# A minibinder for a CBM11 domain-containing protein from Haliscomenobacter

The site on this CBM11 domain-containing protein from Haliscomenobacter posed a problem of mixed chemistry. Aromatic and aliphatic side chains, spread over strands and loops, lay among charged residues and backbone groups able to form hydrogen bonds. A binder covering such a surface has to bury the nonpolar parts without leaving the polar ones deprived of both water and a partner.

Target sequence: MSKFNYSILVLGITLGLGLWSCGGNSSAKKSENVFLNDFETLYGFNDKVDKGKAYSGECYYTIDSTIEYSTGFIKKFGKISSKKYSKVKFSAFVLLPSVATSVDMVIQVWDAKVNPIKVLSSPISGQLGINKWVEVSLELPLANLYGPDNDVRCFFFNANRNQLFVDDFKVEFFE

Starting binder sequence: MEEEFYSGYDIAFLALVHEFVIAVSKGNEKLAEKLKEEMEKLLEKASSRFREEAYEEFKRIIEEIREQ

Computed backbone of the complex, before any changes:
């Protein structure tokens, strides 16, 4: 009779203590035609990003009396996709601290010679509600505006130095 | 941050580039100098990425104008 050596199968449970990753879902999960800034990633222009009761996550963007132009999206059409898009939609969640708030949503298209060939703006009304997050959006048809060296710009414009809180700044392109 | 998202100072600067080029092309030296000063102030507040890119382009534009 021969004796056998038995290997004891040891079930090791490994507890991963490094599971916490930076919040933020900017570049890792966006698609070719959707661009999202949820303000959770702290890169080199995050003055005006505050922590608190955000729409999503923990962080939101503040427009206040110190700025006229918000953070925004700029991209050349030729750098977005080989597809030719027919429409762009700019959307965000906003919180208005008062009914007197007047800040514009803006979509612009500029040509390669630095000329503005389209400016579309729409004021955000205090009648949407105050002290609650509401979705706002603006759409621009791109027929006759779409060229690979033209750029599209989306931002909030605060000429009257009002206050507005912004989260989930999104730009979407449609075929 | 994504390459397509910019600070408000970056966007303000780009709006002034258009006005500056117009002022120079019309020979309005007083307005061009005022706009140049405002653009330089905006660059001090611009993102580090944008400032590096915009400074070289702005410097090139100035040099091209002076050579004419």
């Amino acid at each position: 009779m021969s004796k056998f050596n038995y290997s004891i199968l040891v079930l090791g449970i490994t507890l991963g203590l490094g599971l916490w990753s930076c919040g933020g879902n900017s570049s890792a999960k966006k698609s070719e035609n959707v661009f999202l800034n949820d303000f959770e990633t702290l890169y080199g222009f995050n003055d005006k990003v505050d922590k608190g009761k955000a729409y999503s996550g923990e962080c939101y963007y503040t427009i206040d009396s110190t700025i006229e132009y918000s953070t925004g999206f700029i991209k050349k059409f030729g750098k977005i996709s080989s597809k030719k898009y027919s429409k762009v939609k700019f959307s965000a969640f906003v919180l208005l601290p008062s009914v007197a708030t007047s800040v514009d949503m803006v979509i612009q298209v500029w040509d390669a010679k630095v000329n503005p060939i389209k400016v579309l703006s729409s004021p955000i009304s205090g009648q949407l509600g105050i002290n609650k997050w509401v979705e706002v959006s603006l759409e621009l048809p791109l027929a006759n505006l779409y060229g690979p060296d033209n750029d599209v710009r989306c931002f909030f414009f605060n000429a009257n130095r009002n206050q507005l809180f912004v989260d989930d700044f999104k730009v979407e392109f449609f075929e | 941050m994504e390459e397509e998202f910019y600070s408000g100072y970056d966007i303000a600067f780009l709006a002034l580039v258009h006005e500056f080029v117009i002022a120079v092309s019309k020979g309005n030296e007083k307005l061009a100098e005022k706009l140049k000063e405002e653009m330089e102030k905006l660059l001090e507040k611009a993102s580090s990425r944008f400032r590096e890119e915009a400074y070289e382009e702005f410097k090139r534009i100035i040099e091209e104008i002076r050579e004419q």

The binder had 68 residues, arranged as an N-terminal loop and three helices. In its loop, E4 and Y6 made backbone hydrogen bonds with target I74 and G72, while F5 lay against target F35, F73 and F169. Its first helix placed I11, A12 and A15 on target Y69, and H18 beside target W110.

All structures and changes in binding described here were computational predictions, with none observed in an experiment. Each round applied a set of substitutions to the current lead, the best design up to that point.

1. V17A and S25E together were predicted to strengthen binding. In the binder's first helix, V17 had only grazed target V114, and neither A17 nor either residue at position 25 made a lasting contact. The binder shifted, however, bringing its Y9, I11 and S47 against target D47, I74 and F45, respectively. Any benefit therefore seemed indirect. This design became the current lead.

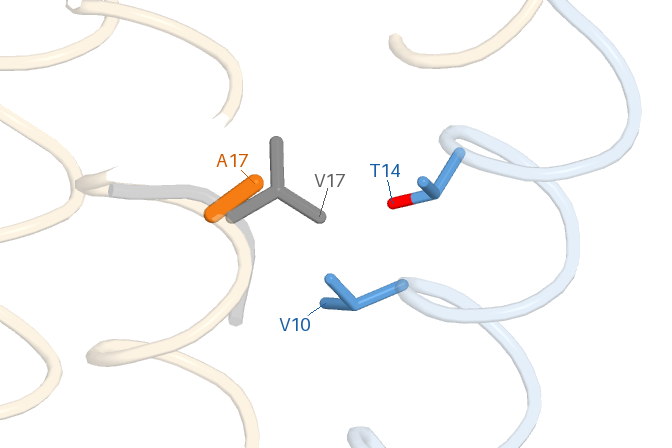
V17A near target V10 and T14, with the old binder laid onto the new pose, the old side chain in gray, the new one in orange and target residues in blue. Only one of the repeated predictions is pictured each time, with dashes for its possible hydrogen bonds; the description keeps to bonds found in a majority of the models.

2. E2D, S7T and Y9D were predicted to weaken binding. Binder Y9 had rested on target N46, D47 and I67, and aspartate kept none of these contacts, perhaps because it was shorter and shared the charge of D47. Binder T7 still met target F45 but lacked the serine's hydrogen bond to D47, while binder D2 lost a hydrogen bond to the target S27 backbone. The current lead stood.

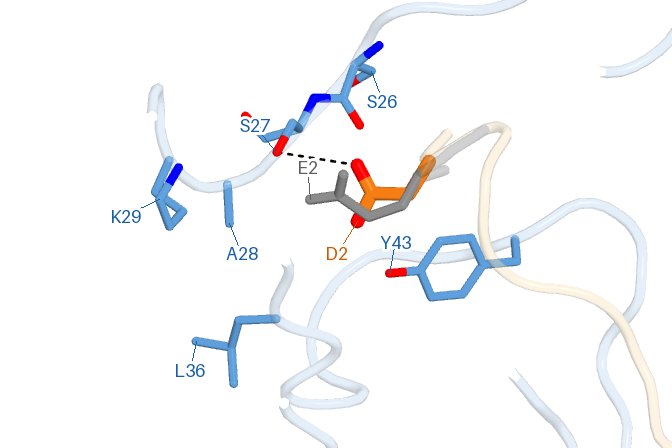
E2D with target S26, S27, A28, K29, L36 and Y43.

3. With I11M and F50E, the design was expected to be a much weaker binder. Methionine touched the same target residues as isoleucine (Y69, G72, I74 and F155), and binder position 50 had no stable partner before or after. The pose moved, and binder S7 and G8 lost their hydrogen bonds to target D47. Local contacts did not explain so large a change, although a charge in place of F50 might have disturbed the binder's own packing. Neither substitution was kept.

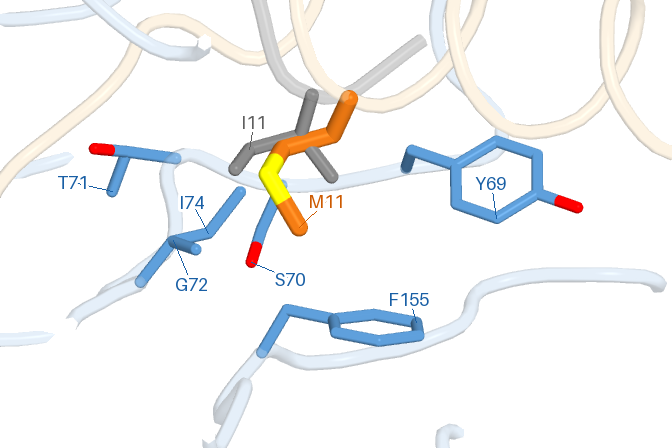
I11M among target Y69, G72, I74 and F155.

4. E4Q, F5W, H18Y and E64A were predicted to boost binding. The larger ring of binder W5 retained target F35, L36, N37, F73 and F169 and also reached Y43, F45 and G72. Binder Y18 added target V114 to its contacts with W110 and P116, and binder A64 settled against target K113 and V114. The broader packing plausibly outweighed the loss of the salt bridge from binder E4 to target K75, though no single substitution could be credited. All four passed into the current lead.

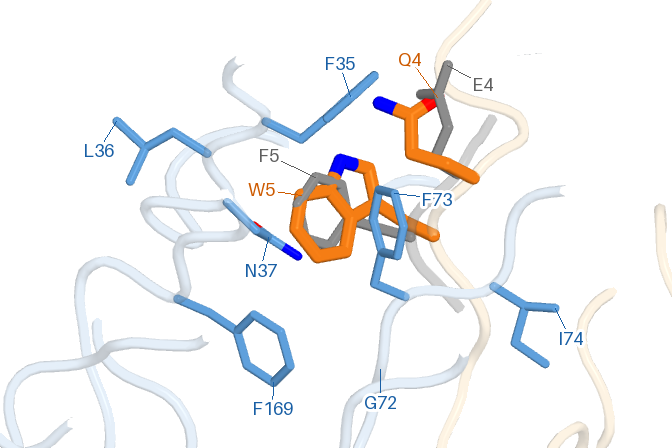
F5W and E4Q with target F35, L36, N37, G72, F73, I74 and F169.

5. A design carrying E25W, K36L, R51Y and Y55I was predicted to bind more weakly. Binder K36 and Y55 had touched target L9 and V10, and their replacements did not. The new aromatic rings offered little in return, as binder W25 merely brushed target Y6 and binder Y51 found no partner. Despite some new contacts in the shifted pose, binder G8 lost its bond to target D47, and binder Y9 left target N46 and I67. The set was discarded.

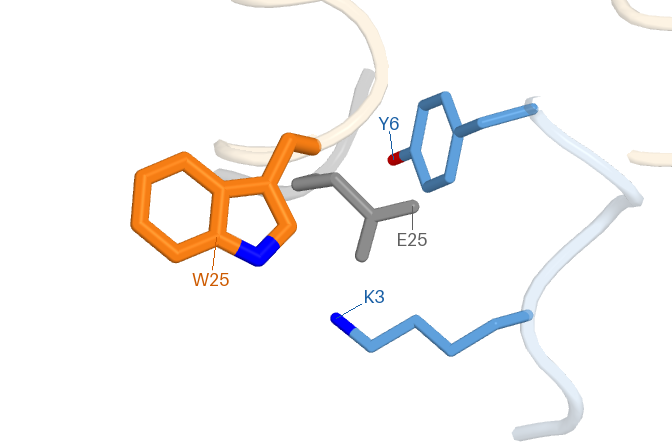
E25W beside target K3 and Y6.

6. Q4E, I11M and F50E were predicted to diminish binding sharply. Binder E4 formed salt bridges with target K30 and K75, and binder M11 added target I74, but the bond from binder G8 to target D47 disappeared. Because I11M and F50E had also fared badly in round 3, one or both were the likely cause. The current lead was unchanged.

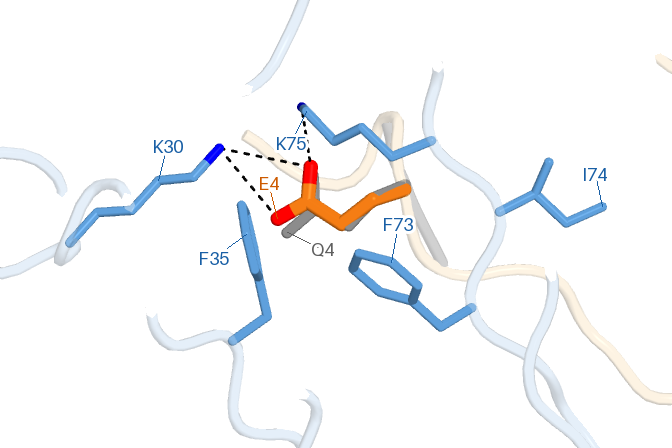
Q4E with target K30, F35, F73, I74 and K75.

7. Y6K and G8E gave what was expected to be a weaker binder. Binder K6 preserved the tyrosine's backbone bonds and its contact with target I74. Binder E8 gained hydrogen bonds to target N46 and Y61, but gave up the glycine's backbone bond to target D47 and put a carboxylate near that acidic residue. Repulsion may have cost more than the new bonds returned, and the pair was dropped.

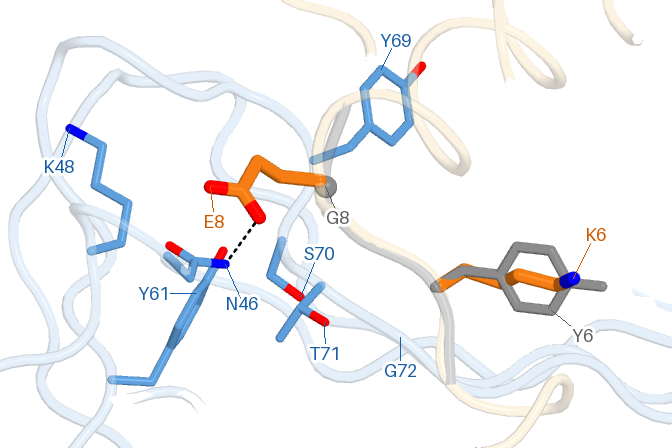
G8E and Y6K with target N46, Y61, S70, T71 and G72.

8. The combination of Q4M, E25L, E33Q and A54S was predicted to weaken binding. Binder M4 kept the glutamine's contacts, and position 33 stayed off the interface. New contacts formed near the target's N-terminus, where binder L25 met target Y6 and binder S54 bonded to the target G16 backbone. These apparently did not compensate for binder G8 and Y9 losing their hold on the target loop containing N46 and D47. None of the four was retained.

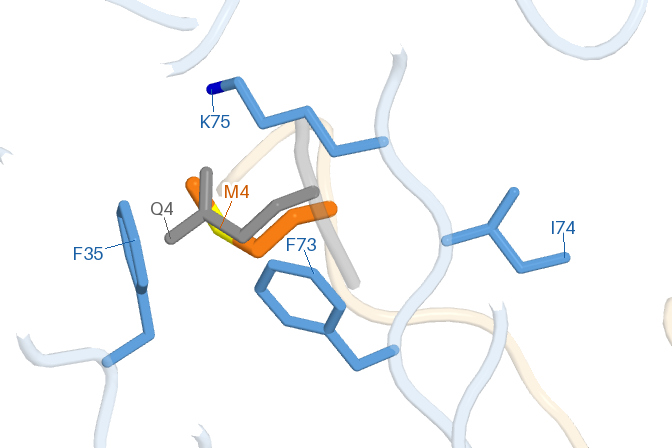
Q4M with target F35, F73, I74 and K75.

9. After Q4E, L16T and V21K, the design was predicted to bind more tightly. Binder E4 paired with target K30 and K75 while keeping its packing and backbone bond. Where binder V21 had made no lasting contact, the longer lysine lay along target V114 and hydrogen-bonded to N115. Binder position 16 remained out of contact. Either set of new polar interactions could have contributed, and this design became the current lead.

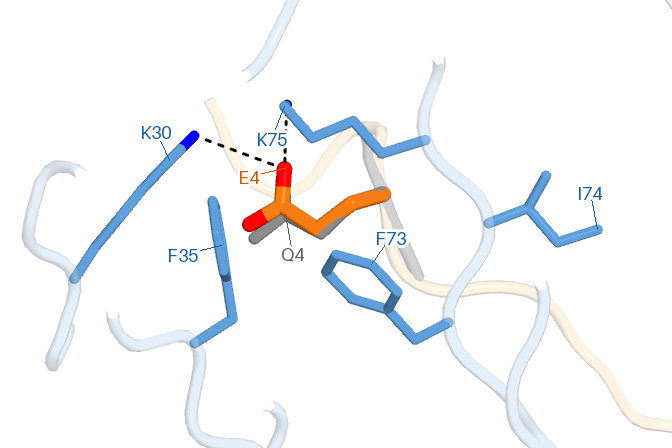
Q4E with target K30, F35, F73, I74 and K75.

10. K45D and E57Q were predicted to diminish binding. Binder position 45 kept its backbone hydrogen bond to target N46, but Q57 lost the glutamate's contact with target V114, and binder S7 no longer bonded to target D47. An added negative charge near the loop bearing D47 may have been unfavorable. Both substitutions were set aside.

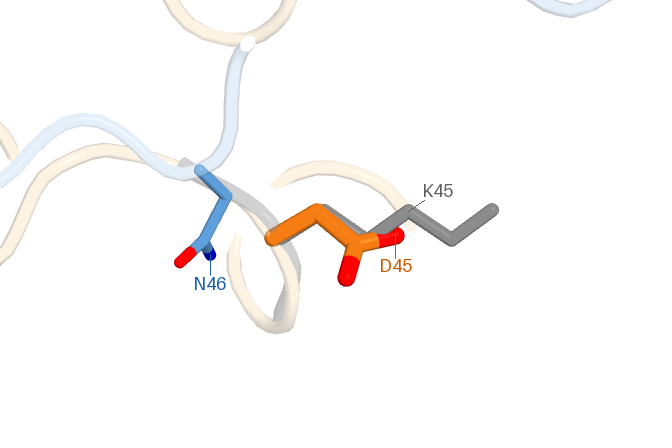
K45D beside target N46.

11. With Y6F and L14A, the design was predicted to bind far more weakly. Binder F6 made the same contacts as tyrosine, and binder L14 had only skimmed target I74 and R153, so the direct contacts explained little. Elsewhere, binder S7, G8 and Y9 lost interactions with target D47 and N46, suggesting that the hydroxyl or the leucine had helped to position this segment. The current lead remained.

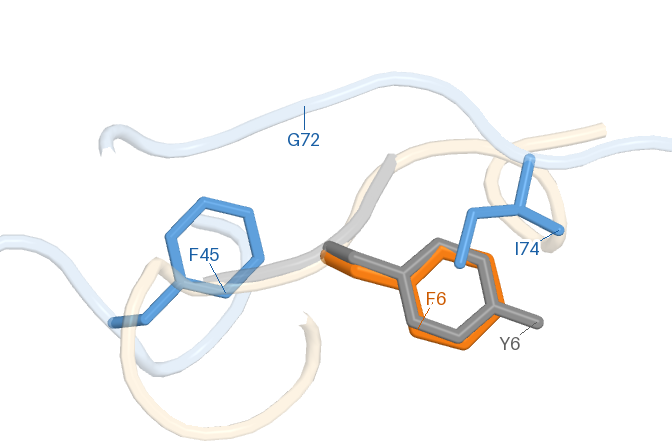
Y6F with target F45, G72 and I74.

12. M1I, E4K and A12I were predicted to weaken binding. Reversing the charge at binder position 4 removed the salt bridges to target K30 and K75, a plausible source of the loss. Binder I12 touched target Y69 as alanine had, and position 1 remained free. Binder E57 gained a salt bridge to target K76, but the hydrogen bonds to target D47 were lost. The set was not carried forward.

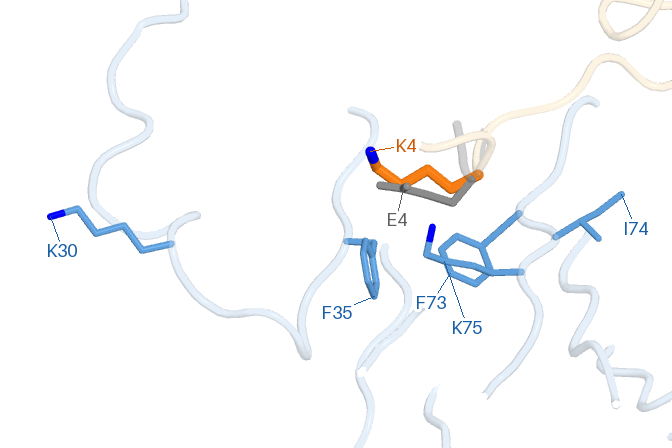
E4K with target K30, F35, F73, I74 and K75.

13. The variant with E2S, I11L and K21L was expected to be a weaker binder. Binder S2 no longer reached target Y43, and binder L21 lost both the packing on target V114 and the hydrogen bond to N115, which a leucine side chain cannot make. Binder L11 stayed on target Y69 and F155 but exchanged G72 for I74. Any of the three could have been responsible, and none was kept.

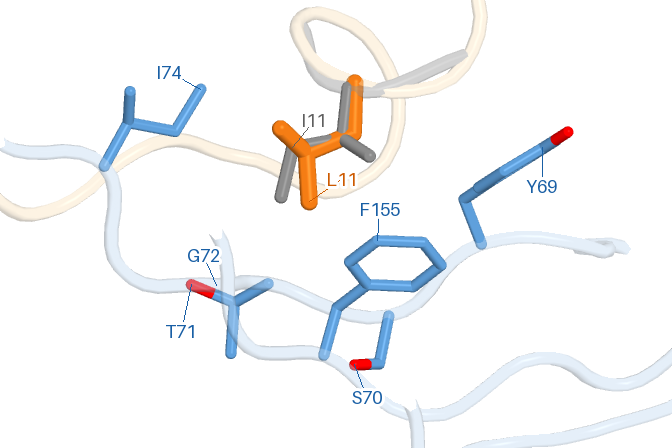
I11L among target Y69, G72, I74 and F155.

14. E4K, I11Y, R60Y and I61V were predicted to diminish binding greatly. Binder Y11 reached further than isoleucine and bonded to the target backbone at F73 and C154, but the pose shifted, possibly to accommodate the ring, and the bonds to target D47 broke. Binder K4 again lacked the salt bridges. Binder Y60 stayed on target V114, whereas the shorter V61 fell away from it. The current lead held.

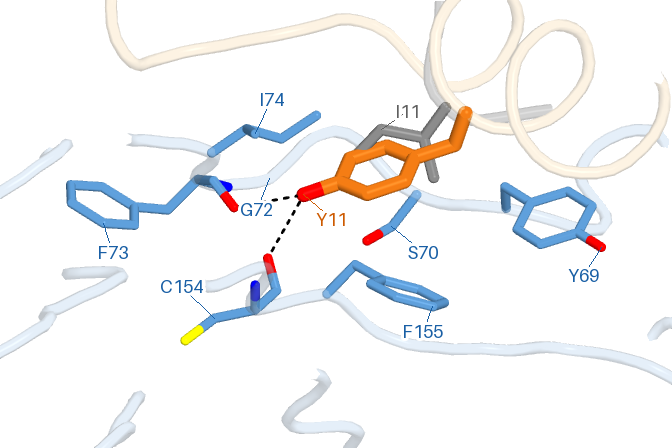
I11Y among target Y69, G72, F73, I74, C154 and F155.

15. E2I, G8L and I11E produced what was expected to be a far weaker binder. No reliable pose emerged, so only the old contacts offered clues. Binder I11 had occupied a largely nonpolar patch at target Y69, G72 and F155, where a carboxylate would be costly to bury. Leucine might also have crowded the approach of binder G8 to target D47, while binder E2 had rested on target Y43. The variant was dropped.

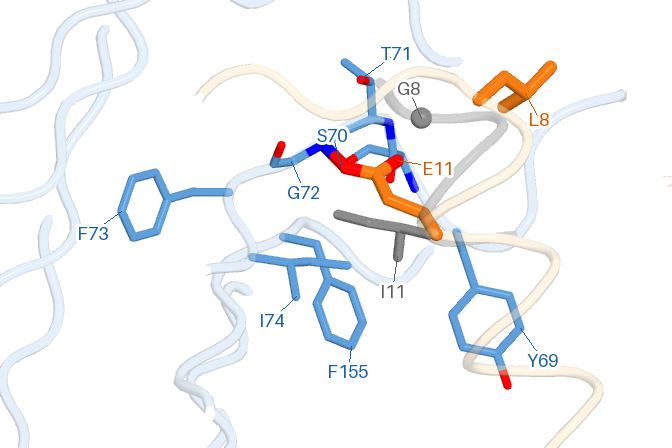
I11E and G8L with target Y69, G72, I74 and F155.

16. A design with M1E, E4K, Y6H and R60F was predicted to bind much more weakly. Binder H6 preserved the tyrosine's contacts and E1 made none, but K4 forfeited the salt bridges to target K30 and K75, and binder F60 left target V114. The shifted pose also lacked the bonds to target D47. The predicted loss exceeded that of round 12, suggesting that E4K was not the only cause. Nothing was carried forward.

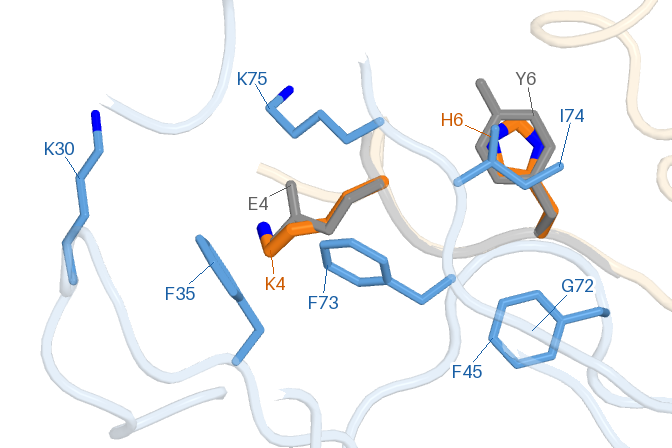
E4K and Y6H with target K30, F35, F45, G72, F73, I74 and K75.

17. E4F, W5S, S7Y and R60L were predicted to weaken binding severely. Binder S5 scarcely reached the target, and F4 moved into the tryptophan's place against target F35, F73 and F169. The salt bridges and the backbone bond to target I74 were lost, as though the aromatic patch had been filled at the expense of the loop's alignment. Binder Y7 lacked the serine's bond to target D47, and binder L60 lost target V114. The current lead was retained.

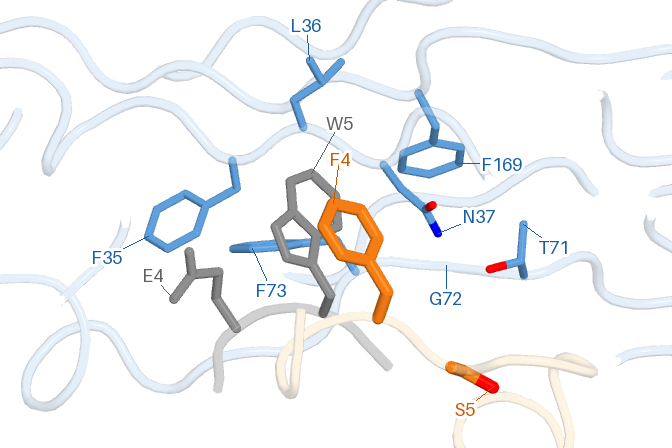
E4F and W5S with target F35, L36, N37, T71, G72, F73 and F169, the old binder laid onto the new pose.

The best design came from round 9 and was predicted to bind far more tightly than the start, with a confidently modelled interface. It carried F5W, L16T, V17A, H18Y, V21K, S25E and E64A, with position 4 restored to glutamate.

Final binder sequence: MEEEWYSGYDIAFLATAYEFKIAVEKGNEKLAEKLKEEMEKLLEKASSRFREEAYEEFKRIIEAIREQ

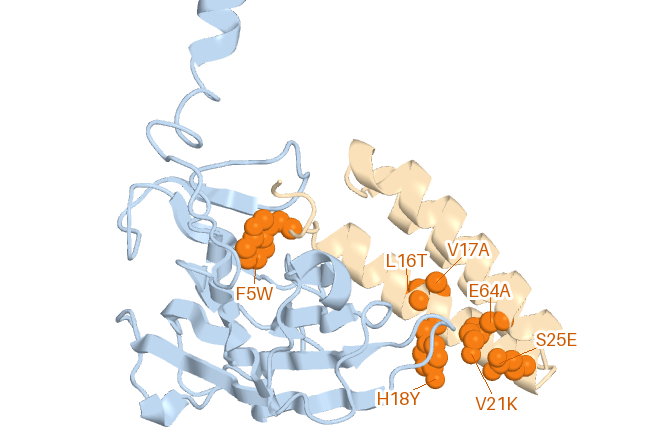
The whole final complex, with the target in pale blue, the binder in pale orange and the side chains that differ from the start as orange spheres.

Substitutions were always made in groups, so the preferences at single positions remained inferences. In the binder's loop, the predictions favored glutamate at position 4 to meet target K30 and K75, a large aromatic residue at 5 to cover target F35, F73 and F169, and tyrosine at 6, with backbone pairing to target G72 and I74. They also favored the binder's small S7 and G8, bonded to target D47, followed by an aromatic Y9 on target N46 and I67. Losing these contacts was a recurring feature of designs predicted to be weaker.

Along the binder's first helix, the favored residues were isoleucine at 11 against target Y69 and F155, tyrosine at 18 against target W110 and P116, and lysine at 21 reaching target N115. Binder E57, R60 and I61 added packing around target V114. The predictions disfavored designs with lysine at binder position 4, acidic residues at 8, 9 or 45, a small residue at 5, or a replacement for Y6, I11, L14 or F50. Extra contacts near the target's N-terminus did not make up for a loosened hold on its N46 and D47 loop.